Heavy- and light-chain substitutions in an antibody Fv modelled against a four-helix bundle protein

An arginine in one of the target's helices gives this site its character: it is a long, positively charged side chain, set among other charged residues and close to a greasy groove. The target is a four-helix bundle protein from Gemmatimonadota, and the sequence shown may be one domain of it. The binder is an antibody Fv, a heavy and a light variable domain. The structures and the outcomes below are all computed; nothing here has been measured.

Target sequence: MYTAAYYGVRSPNLICAVSLPMASYERFAAWKLSYDLALKVYDATDSFPSSELYGLTSQIRRAAFSVAANIAEGAAKRGRREFRRYLDIALGSITEVEVALRLARDRRYLTHEAWEQLERLRNHAGAVTWRLYQAVR

Starting design, heavy and light chains: VH: QVQLKQSGPGLVAPSQSLSITCTVSGFNLEDLDNSWVRQPPGKGLEWLGVILLEDIILYNSALKSRLTISKDNSKSQVFLKMNSLQSEDTARYYCASKKLTPIKKDYWGQGTSVTVSA VL: DVLMTQSPLSLPVSLGDQASISCRSSQSIMFFNGDDYLEWYLQKPGQSPKLLIYKTYRRASGVPNRFSGSGSGTDFTLKISRVEAEDLGVYYCFQSPGFLNTFGGGTKLEIK

Co-folded model of the target and the binder:
Amino acid sequence: MYTAAYYGVRSPNLICAVSLPMASYERFAAWKLSYDLALKVYDATDSFPSSELYGLTSQIRRAAFSVAANIAEGAAKRGRREFRRYLDIALGSITEVEVALRLARDRRYLTHEAWEQLERLRNHAGAVTWRLYQAVR
Amino acid sequence: QVQLKQSGPGLVAPSQSLSITCTVSGFNLEDLDNSWVRQPPGKGLEWLGVILLEDIILYNSALKSRLTISKDNSKSQVFLKMNSLQSEDTARYYCASKKLTPIKKDYWGQGTSVTVSA
Amino acid sequence: DVLMTQSPLSLPVSLGDQASISCRSSQSIMFFNGDDYLEWYLQKPGQSPKLLIYKTYRRASGVPNRFSGSGSGTDFTLKISRVEAEDLGVYYCFQSPGFLNTFGGGTKLEIK
Repeated sequence: MYTAAYYGVRSPNLICAVSLPMASYERFAAWKLSYDLALKVYDATDSFPSSELYGLTSQIRRAAFSVAANIAEGAAKRGRREFRRYLDIALGSITEVEVALRLARDRRYLTHEAWEQLERLRNHAGAVTWRLYQAVR
Repeated sequence: QVQLKQSGPGLVAPSQSLSITCTVSGFNLEDLDNSWVRQPPGKGLEWLGVILLEDIILYNSALKSRLTISKDNSKSQVFLKMNSLQSEDTARYYCASKKLTPIKKDYWGQGTSVTVSA
Repeated sequence: DVLMTQSPLSLPVSLGDQASISCRSSQSIMFFNGDDYLEWYLQKPGQSPKLLIYKTYRRASGVPNRFSGSGSGTDFTLKISRVEAEDLGVYYCFQSPGFLNTFGGGTKLEIK
């Protein structure tokens, strides 16, 4: 076991011939889109007023992270019912991000362009997570 | 101001591959949803797929085994490749882009007429 | 897979008439947020398609208010209150996120 793992990693030809496994959640488009959304939310909220640090900034960051986290946690569970349950929670967090992004736009914490980019990512995450939810029945 | 210009072959032999390039100008390709649609002569529209990220593509399930959609953000280009063409694949192929705004708007290429001759 | 069925296939009209086009899905297209992401496109003769309506009832940029969409779940309608010559062509419904993205078969709006 040790020897096979080290041998496969140390050989350039063997590395090309052996596809290293991804984490269980990394293969899901839903997770990838949600993780990218979370990164972009953290970046965009760096410029929010300091008065929002424990308000909207904290709330939207938690919601955006929660999407990716619940998809990953669901992917680690045994059984399709449990995975669907976590995907449903992730869909709820996607909706929370929508409301938070709308508020940030209306408070002018986001430019129209920044809001469009985040809302596009949120919409993609929602669409693909919903497809995954329906596919795992 | 947003333009989608398509290029690619017009005549393809059976069992060969189709490649079409869509060059987008007037907007940042990274901010658009880019899709492909085809229309056989005298028939309706058929959705082929959409690229959301470089490695995240949704395909028409009936055609997925023969389709590849990709993009190059640095060249502002979106690509369609389709393998194993048959006469049924004769159609006008469109690239299309959608922009999320307060009021939604779409942009379409001129279409590429592809004939698969027997 | 979701099938989108349009009726009628052809709709002859006189200019100034009201027109009504139906689109039915084989199953509910309601998204997880309760909205129906049903779109309508117009393809004029010799042109690329163009978005008219999104999210069932919202008009796309530049679309006149004589176009209206309605419906929910499986049954959707596009209405044109007063048909003009520029409205002639083929209308397609399209369902977007959540399911297989699918066009309806089309409805040709033409002069009597």

Numbering is sequential along each chain, not an antibody numbering scheme. The arginine is target Arg120. In the starting model, heavy Asp33 forms a salt bridge with it and a hydrogen bond to target His124, while the backbones of heavy Glu30 and Leu32 also hydrogen-bond to Arg120. Heavy Leu52, Leu53 and Ile56 lie over target His124, Leu33, Ala29 and Lys32. On the light chain, Phe31 and Phe32 pack around target Trp130, and Pro97 and Phe99 extend the contact to Ala127, Arg131 and Gln134. Each candidate below is compared with the reference, meaning the best design so far; at first, this is the starting design.

1. With heavy p.Leu52Trp introduced, the predicted affinity of the binder for the target falls sharply, and the reference is unchanged. Leu52 is in CDR-H2 and packs on target His124. In the candidate the whole pose shifts, and Trp52 lies against target Arg131 instead. Heavy Asp33 loses its packing on His124, Leu53 its packing on Leu33, and Ile56 its packing on Lys32. A likely reason is size: the much larger tryptophan seems not to fit while its neighbors stay as they are.

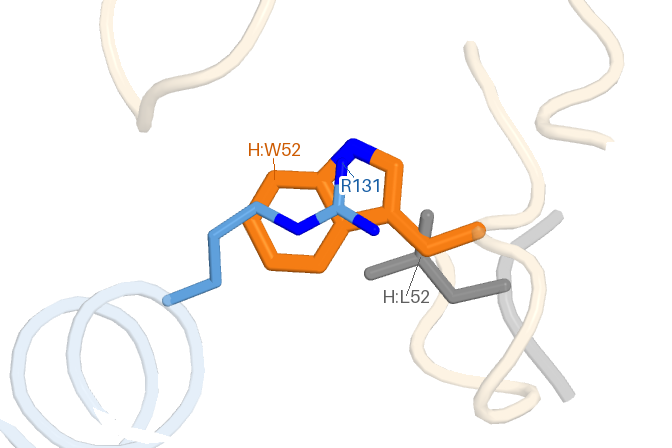
Heavy p.Leu52Trp, with the old binder laid onto the new pose: the old side chain is gray, the new one orange and target Arg131 blue. In every panel, a dashed line is a polar contact in that particular model; some don't hold up in repeat predictions, and the text doesn't count them.

2. If the binder undergoes light p.Phe32Tyr, its complex with the target is predicted to form about as readily, so the reference stays as it is. Phe32, in CDR-L1, packs on target Leu91, Gly126 and Trp130. Tyr32 keeps all three contacts and adds a hydrogen bond to target Arg122. The added hydroxyl probably gives up hydrogen bonds to water in order to make this one, which would leave little net gain.

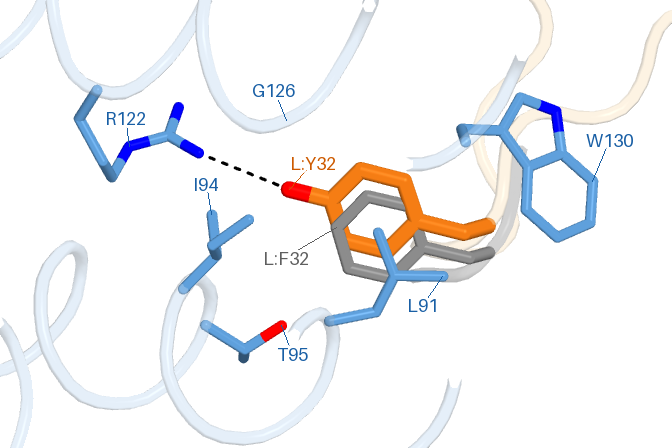
Light p.Phe32Tyr, shown with target residues Leu91, Ile94, Thr95, Arg122, Gly126 and Trp130.

3. There is reason to expect that light p.Phe31Leu makes binding to the target much weaker, and the reference is kept. Phe31 is next to Phe32 in CDR-L1 and packs on target Ala127 and Trp130. The candidate yields no reliable model of the complex, so its new contacts cannot be described. Leucine is smaller and has no aromatic ring, and it probably offers Trp130 a poorer partner than phenylalanine does.

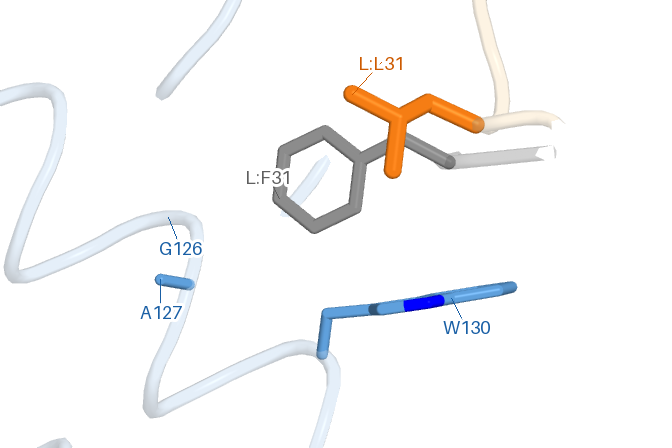
Light p.Phe31Leu, with the variant laid onto the earlier design's pose, beside target Gly126, Ala127 and Trp130.

4. Consider heavy p.Leu52Trp, p.Leu53Ile and p.Ile56Tyr together. Relative to the reference, the predicted affinity of this binder for the target is raised, and the candidate becomes the new reference, carrying all three substitutions. All three positions are in CDR-H2. Where Leu52 packs on target His124 alone, Trp52 packs on Leu33, His124 and Val128. Residue 53 moves from Leu33 to Arg120 and Leu121. Residue 56 keeps Ala29, gives up Lys32 and Leu33, and gains Val128. The unchanged heavy Glu54 now packs on Leu33 and Leu121 and hydrogen-bonds to His124. In exchange, the backbone hydrogen bond from heavy Glu30 to Arg120 is lost, as is the packing of Asp33 on His124. Trp52 alone does badly in the first candidate, so its neighbors appear to matter, but the trial cannot say which of them does.

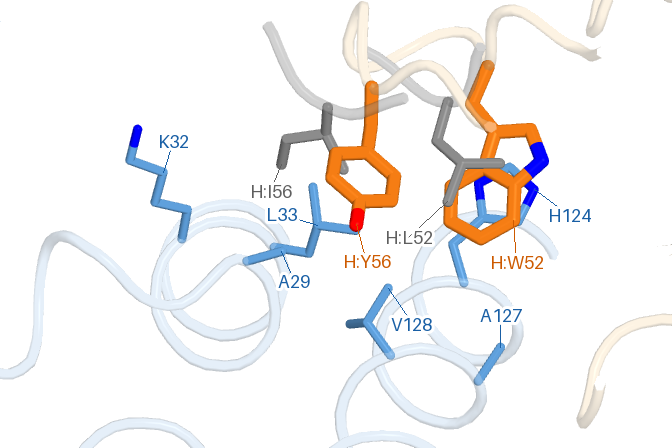
Heavy p.Leu52Trp and p.Ile56Tyr, shown with target residues Ala29, Lys32, Leu33, His124, Ala127 and Val128.

5. Heavy p.Leu32Arg appears beneficial to binding in the prediction, and it is carried forward into the new reference. In the previous reference, Leu32 of CDR-H1 has no steady contact with the target. Arg32 forms a salt bridge with target Glu116, although it also sits near the like-charged Arg120. Heavy Thr101, in CDR-H3, gains packing on target His112 and a hydrogen bond to Glu116. The probable reason is charge: a positive side chain meets an acidic residue that leucine could not engage.

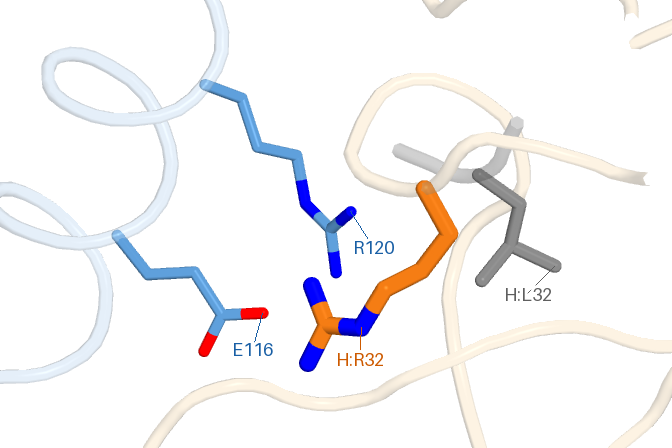
Heavy p.Leu32Arg, shown with target residues Glu116 and Arg120.

6. Once heavy p.Ile103Tyr is made, the binder is expected to grip the target more loosely than the reference does, and the substitution is not kept. Residue 103 is in CDR-H3 and has no steady contact with the target, either as isoleucine or as tyrosine. The differences appear elsewhere: heavy Tyr56 loses its packing on target Leu33, and heavy Thr101 its packing on His112. Any effect must therefore be indirect, and the contacts do not show how it arises.

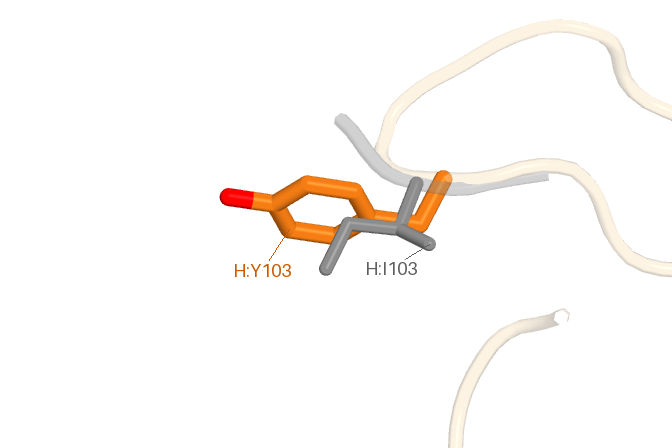
Heavy p.Ile103Tyr, with no target residue close enough to be drawn.

7. With heavy p.Asp33His introduced, the predicted affinity of the binder for the target falls sharply, and the reference stands. Asp33, in CDR-H1, makes the salt bridge with target Arg120 and a hydrogen bond to His124. No dependable pose emerges for the candidate, so what His33 touches is unknown. Histidine has no negative charge to offer Arg120, and losing that charge pairing is the likeliest reason for the drop.

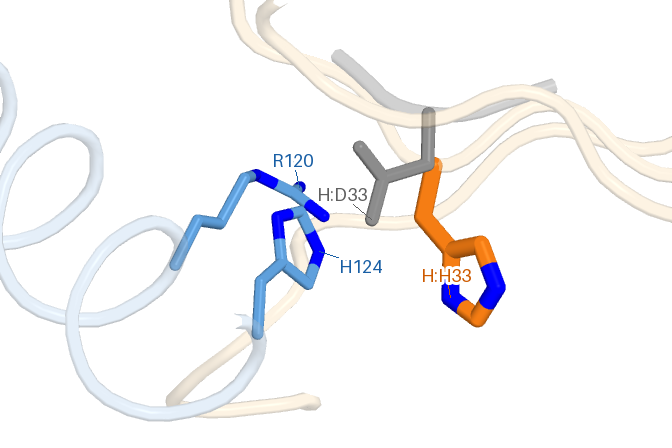
Heavy p.Asp33His, with the variant laid onto the earlier design's pose, beside target Arg120 and His124.

8. If the binder undergoes heavy p.Asp33Gln with light p.Asn33Arg and p.Pro97Trp, its complex with the target is predicted to form far less readily, and none of the three is kept. In the reference, heavy Asp33 holds Arg120 and His124, light Asn33 has only marginal contact with target Thr95 and Glu98, and light Pro97 packs on Ala127. The model of the candidate is too uncertain to give new contacts. Glutamine is polar but uncharged, so it cannot replace the salt bridge to Arg120. That may contribute, but the three effects cannot be separated here.

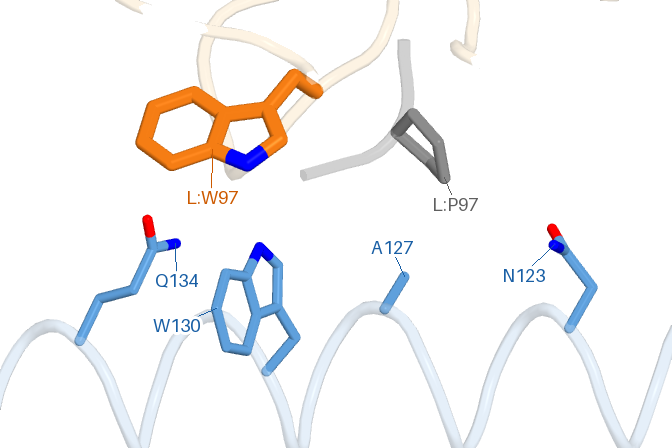
Light p.Pro97Trp, with the variant laid onto the earlier design's pose, beside target Asn123, Ala127, Trp130 and Gln134.

9. There is reason to expect that heavy p.Asp31Asn makes binding to the target neither stronger nor weaker, and the reference is retained. Residue 31 is in CDR-H1, and its backbone hydrogen-bonds to target Arg120 before and after the change. Asn31 adds hydrogen bonds to target Glu113 and Gln117. Light Asp35 is also no longer close to the like-charged Glu98. The new polar contacts probably replace contacts with water, which could explain why they bring no visible gain.

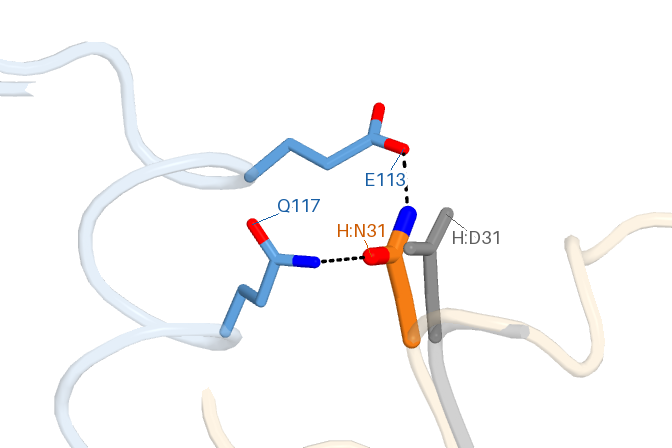
Heavy p.Asp31Asn, shown with target residues Glu113 and Gln117.

10. Consider heavy p.Lys98Asp. Relative to the reference, the predicted affinity of this binder for the target is raised, and the candidate becomes the new reference. Residue 98 is in CDR-H3, and its backbone hydrogen-bonds to target Arg120 in both versions. Asp98 keeps that bond and adds a salt bridge with the same arginine. The probable reason is the reversal of charge: lysine carries the same charge as Arg120, and aspartate the opposite one.

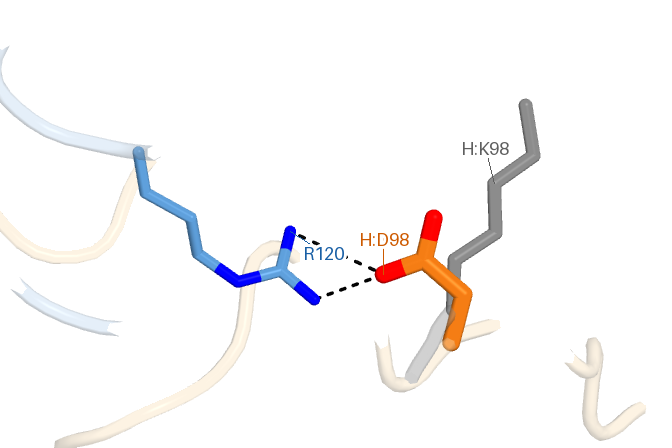
Heavy p.Lys98Asp, shown with target residue Arg120.

11. Heavy p.Trp52Ile appears strongly detrimental to binding in the prediction, and Trp52 stays in the reference. Trp52 packs on target Leu33, His124 and Val128, whereas Ile52 keeps only His124. Heavy Tyr56 gains packing on Lys32, but heavy Ile53 loses its packing on Arg120, and heavy Arg32 loses its salt bridge with Glu116 along with its closeness to Arg120. Isoleucine is probably too small to fill the space that tryptophan occupies in this version of the loop.

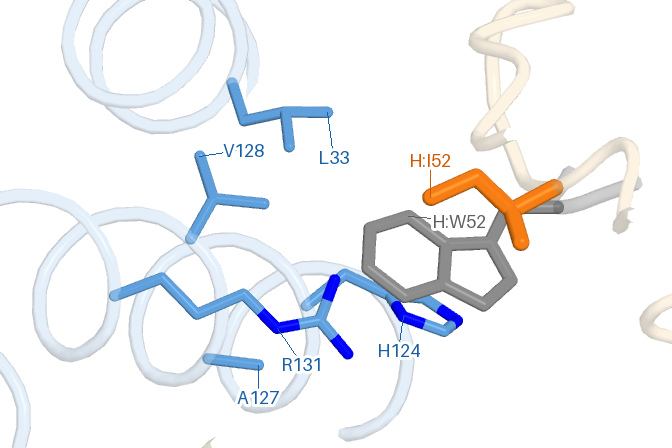
Heavy p.Trp52Ile, shown with target residues Leu33, His124, Ala127, Val128 and Arg131.

12. Once heavy p.Leu58Gln is made, the binder is expected to grip the target about as tightly as the reference does, and the reference does not change. Leu58, in CDR-H2, has only slight contact with target Arg131. Gln58 forms a hydrogen bond to it. This polar contact is probably paid for by lost contact with water, much as for Tyr32 on the light chain.

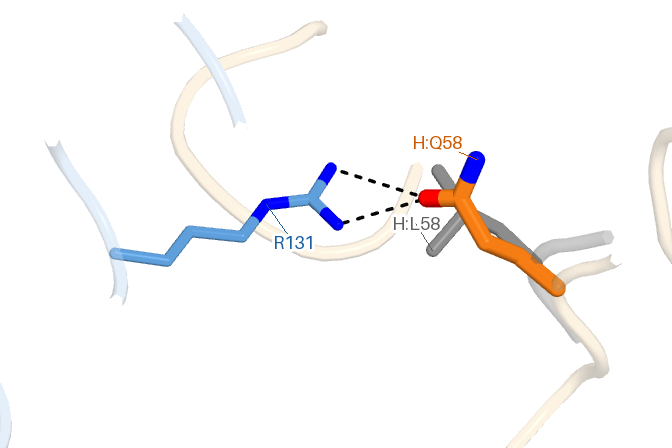
Heavy p.Leu58Gln, shown with target residue Arg131.

13. With heavy p.Leu58Glu introduced, the predicted affinity of the binder for the target falls, and Leu58 is retained. Glu58 forms a salt bridge with target Arg131, where leucine has only slight contact. Elsewhere, heavy Thr101 loses its packing on His112 and its backbone hydrogen bond to Glu116, and light Asn33 loses its hydrogen bond to Glu98. The new charge pair apparently does not make up for these losses.

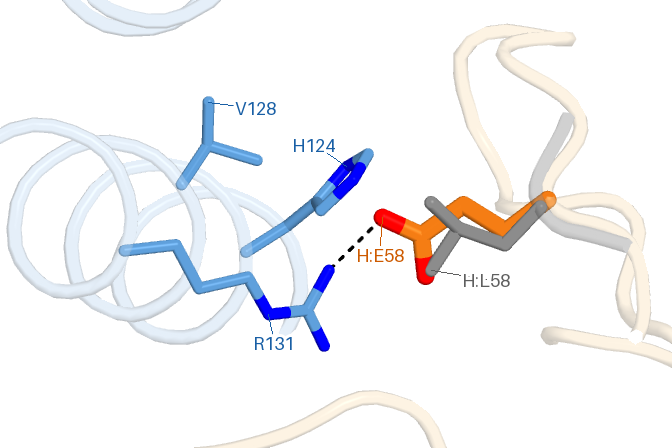
Heavy p.Leu58Glu, shown with target residues His124, Val128 and Arg131.

14. If the binder undergoes heavy p.Thr101Tyr, its complex with the target is predicted to form about as readily, and the reference is left as it was. Thr101, in CDR-H3, packs on target His112 and Trp115 and hydrogen-bonds to Glu116 through both its backbone and its side chain. Tyr101 keeps the packing and the backbone bond, adds packing on Arg105 and a hydrogen bond to His112, and loses the side-chain bond to Glu116. The larger aromatic surface and the lost hydrogen bond may roughly cancel.

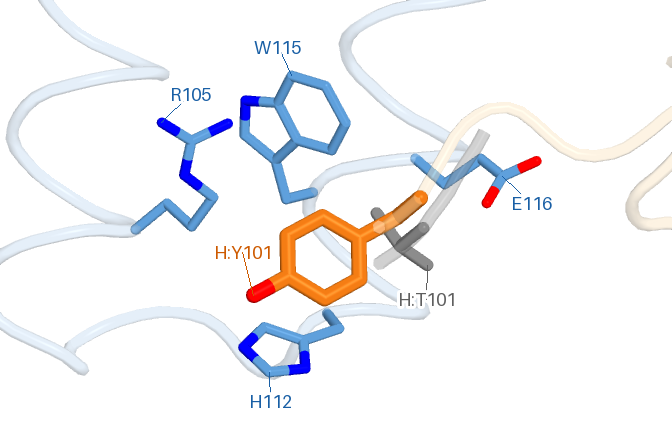
Heavy p.Thr101Tyr, shown with target residues Arg105, His112, Trp115 and Glu116.

The best design overall is therefore the candidate of paragraph 10. It carries heavy p.Leu32Arg, p.Leu52Trp, p.Leu53Ile, p.Ile56Tyr and p.Lys98Asp, with the light chain unchanged, and it is predicted to bind far better than the starting design.

Final design, heavy and light chains: VH: QVQLKQSGPGLVAPSQSLSITCTVSGFNLEDRDNSWVRQPPGKGLEWLGVIWIEDYILYNSALKSRLTISKDNSKSQVFLKMNSLQSEDTARYYCASDKLTPIKKDYWGQGTSVTVSA VL: DVLMTQSPLSLPVSLGDQASISCRSSQSIMFFNGDDYLEWYLQKPGQSPKLLIYKTYRRASGVPNRFSGSGSGTDFTLKISRVEAEDLGVYYCFQSPGFLNTFGGGTKLEIK

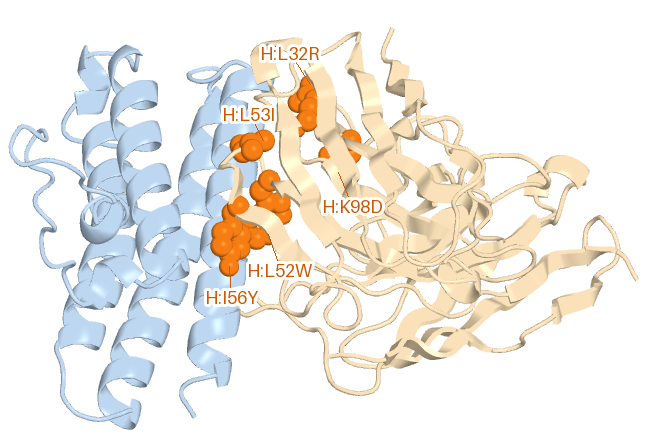
The whole final complex, with the target pale blue, the binder pale orange and the side chains that differ from the start as orange spheres.

What the predictions favor is a binder that matches charge at the center of the site and fills the groove beside it. Target Arg120 calls for acidic side chains: heavy Asp33 and Asp98 both pair with it, and replacing Asp33 with histidine is predicted to be very costly. Target Glu116 favors a basic partner, a role filled by heavy Arg32. The groove lined by Leu33, His124 and Val128 favors a large aromatic side chain at heavy 52, but only as part of a suitable loop: tryptophan does badly beside the original Leu53 and Ile56, and well beside Ile53 and Tyr56, whose separate shares are unknown. On the light chain, Phe31 should stay aromatic against Trp130 and Ala127, while position 32 accepts phenylalanine or tyrosine.

Some positions offer little. At heavy 58, neither a hydrogen bond nor a salt bridge to Arg131 improves the prediction, and glutamate there lowers it. Heavy 31 and 101 tolerate the one change tried at each. Heavy Ile103 is best left alone, even though it has no steady contact with the target. The general caution is to avoid removing the negative charge facing Arg120, shrinking the side chains that fill the groove, or counting a new polar contact as a gain before checking what is lost elsewhere.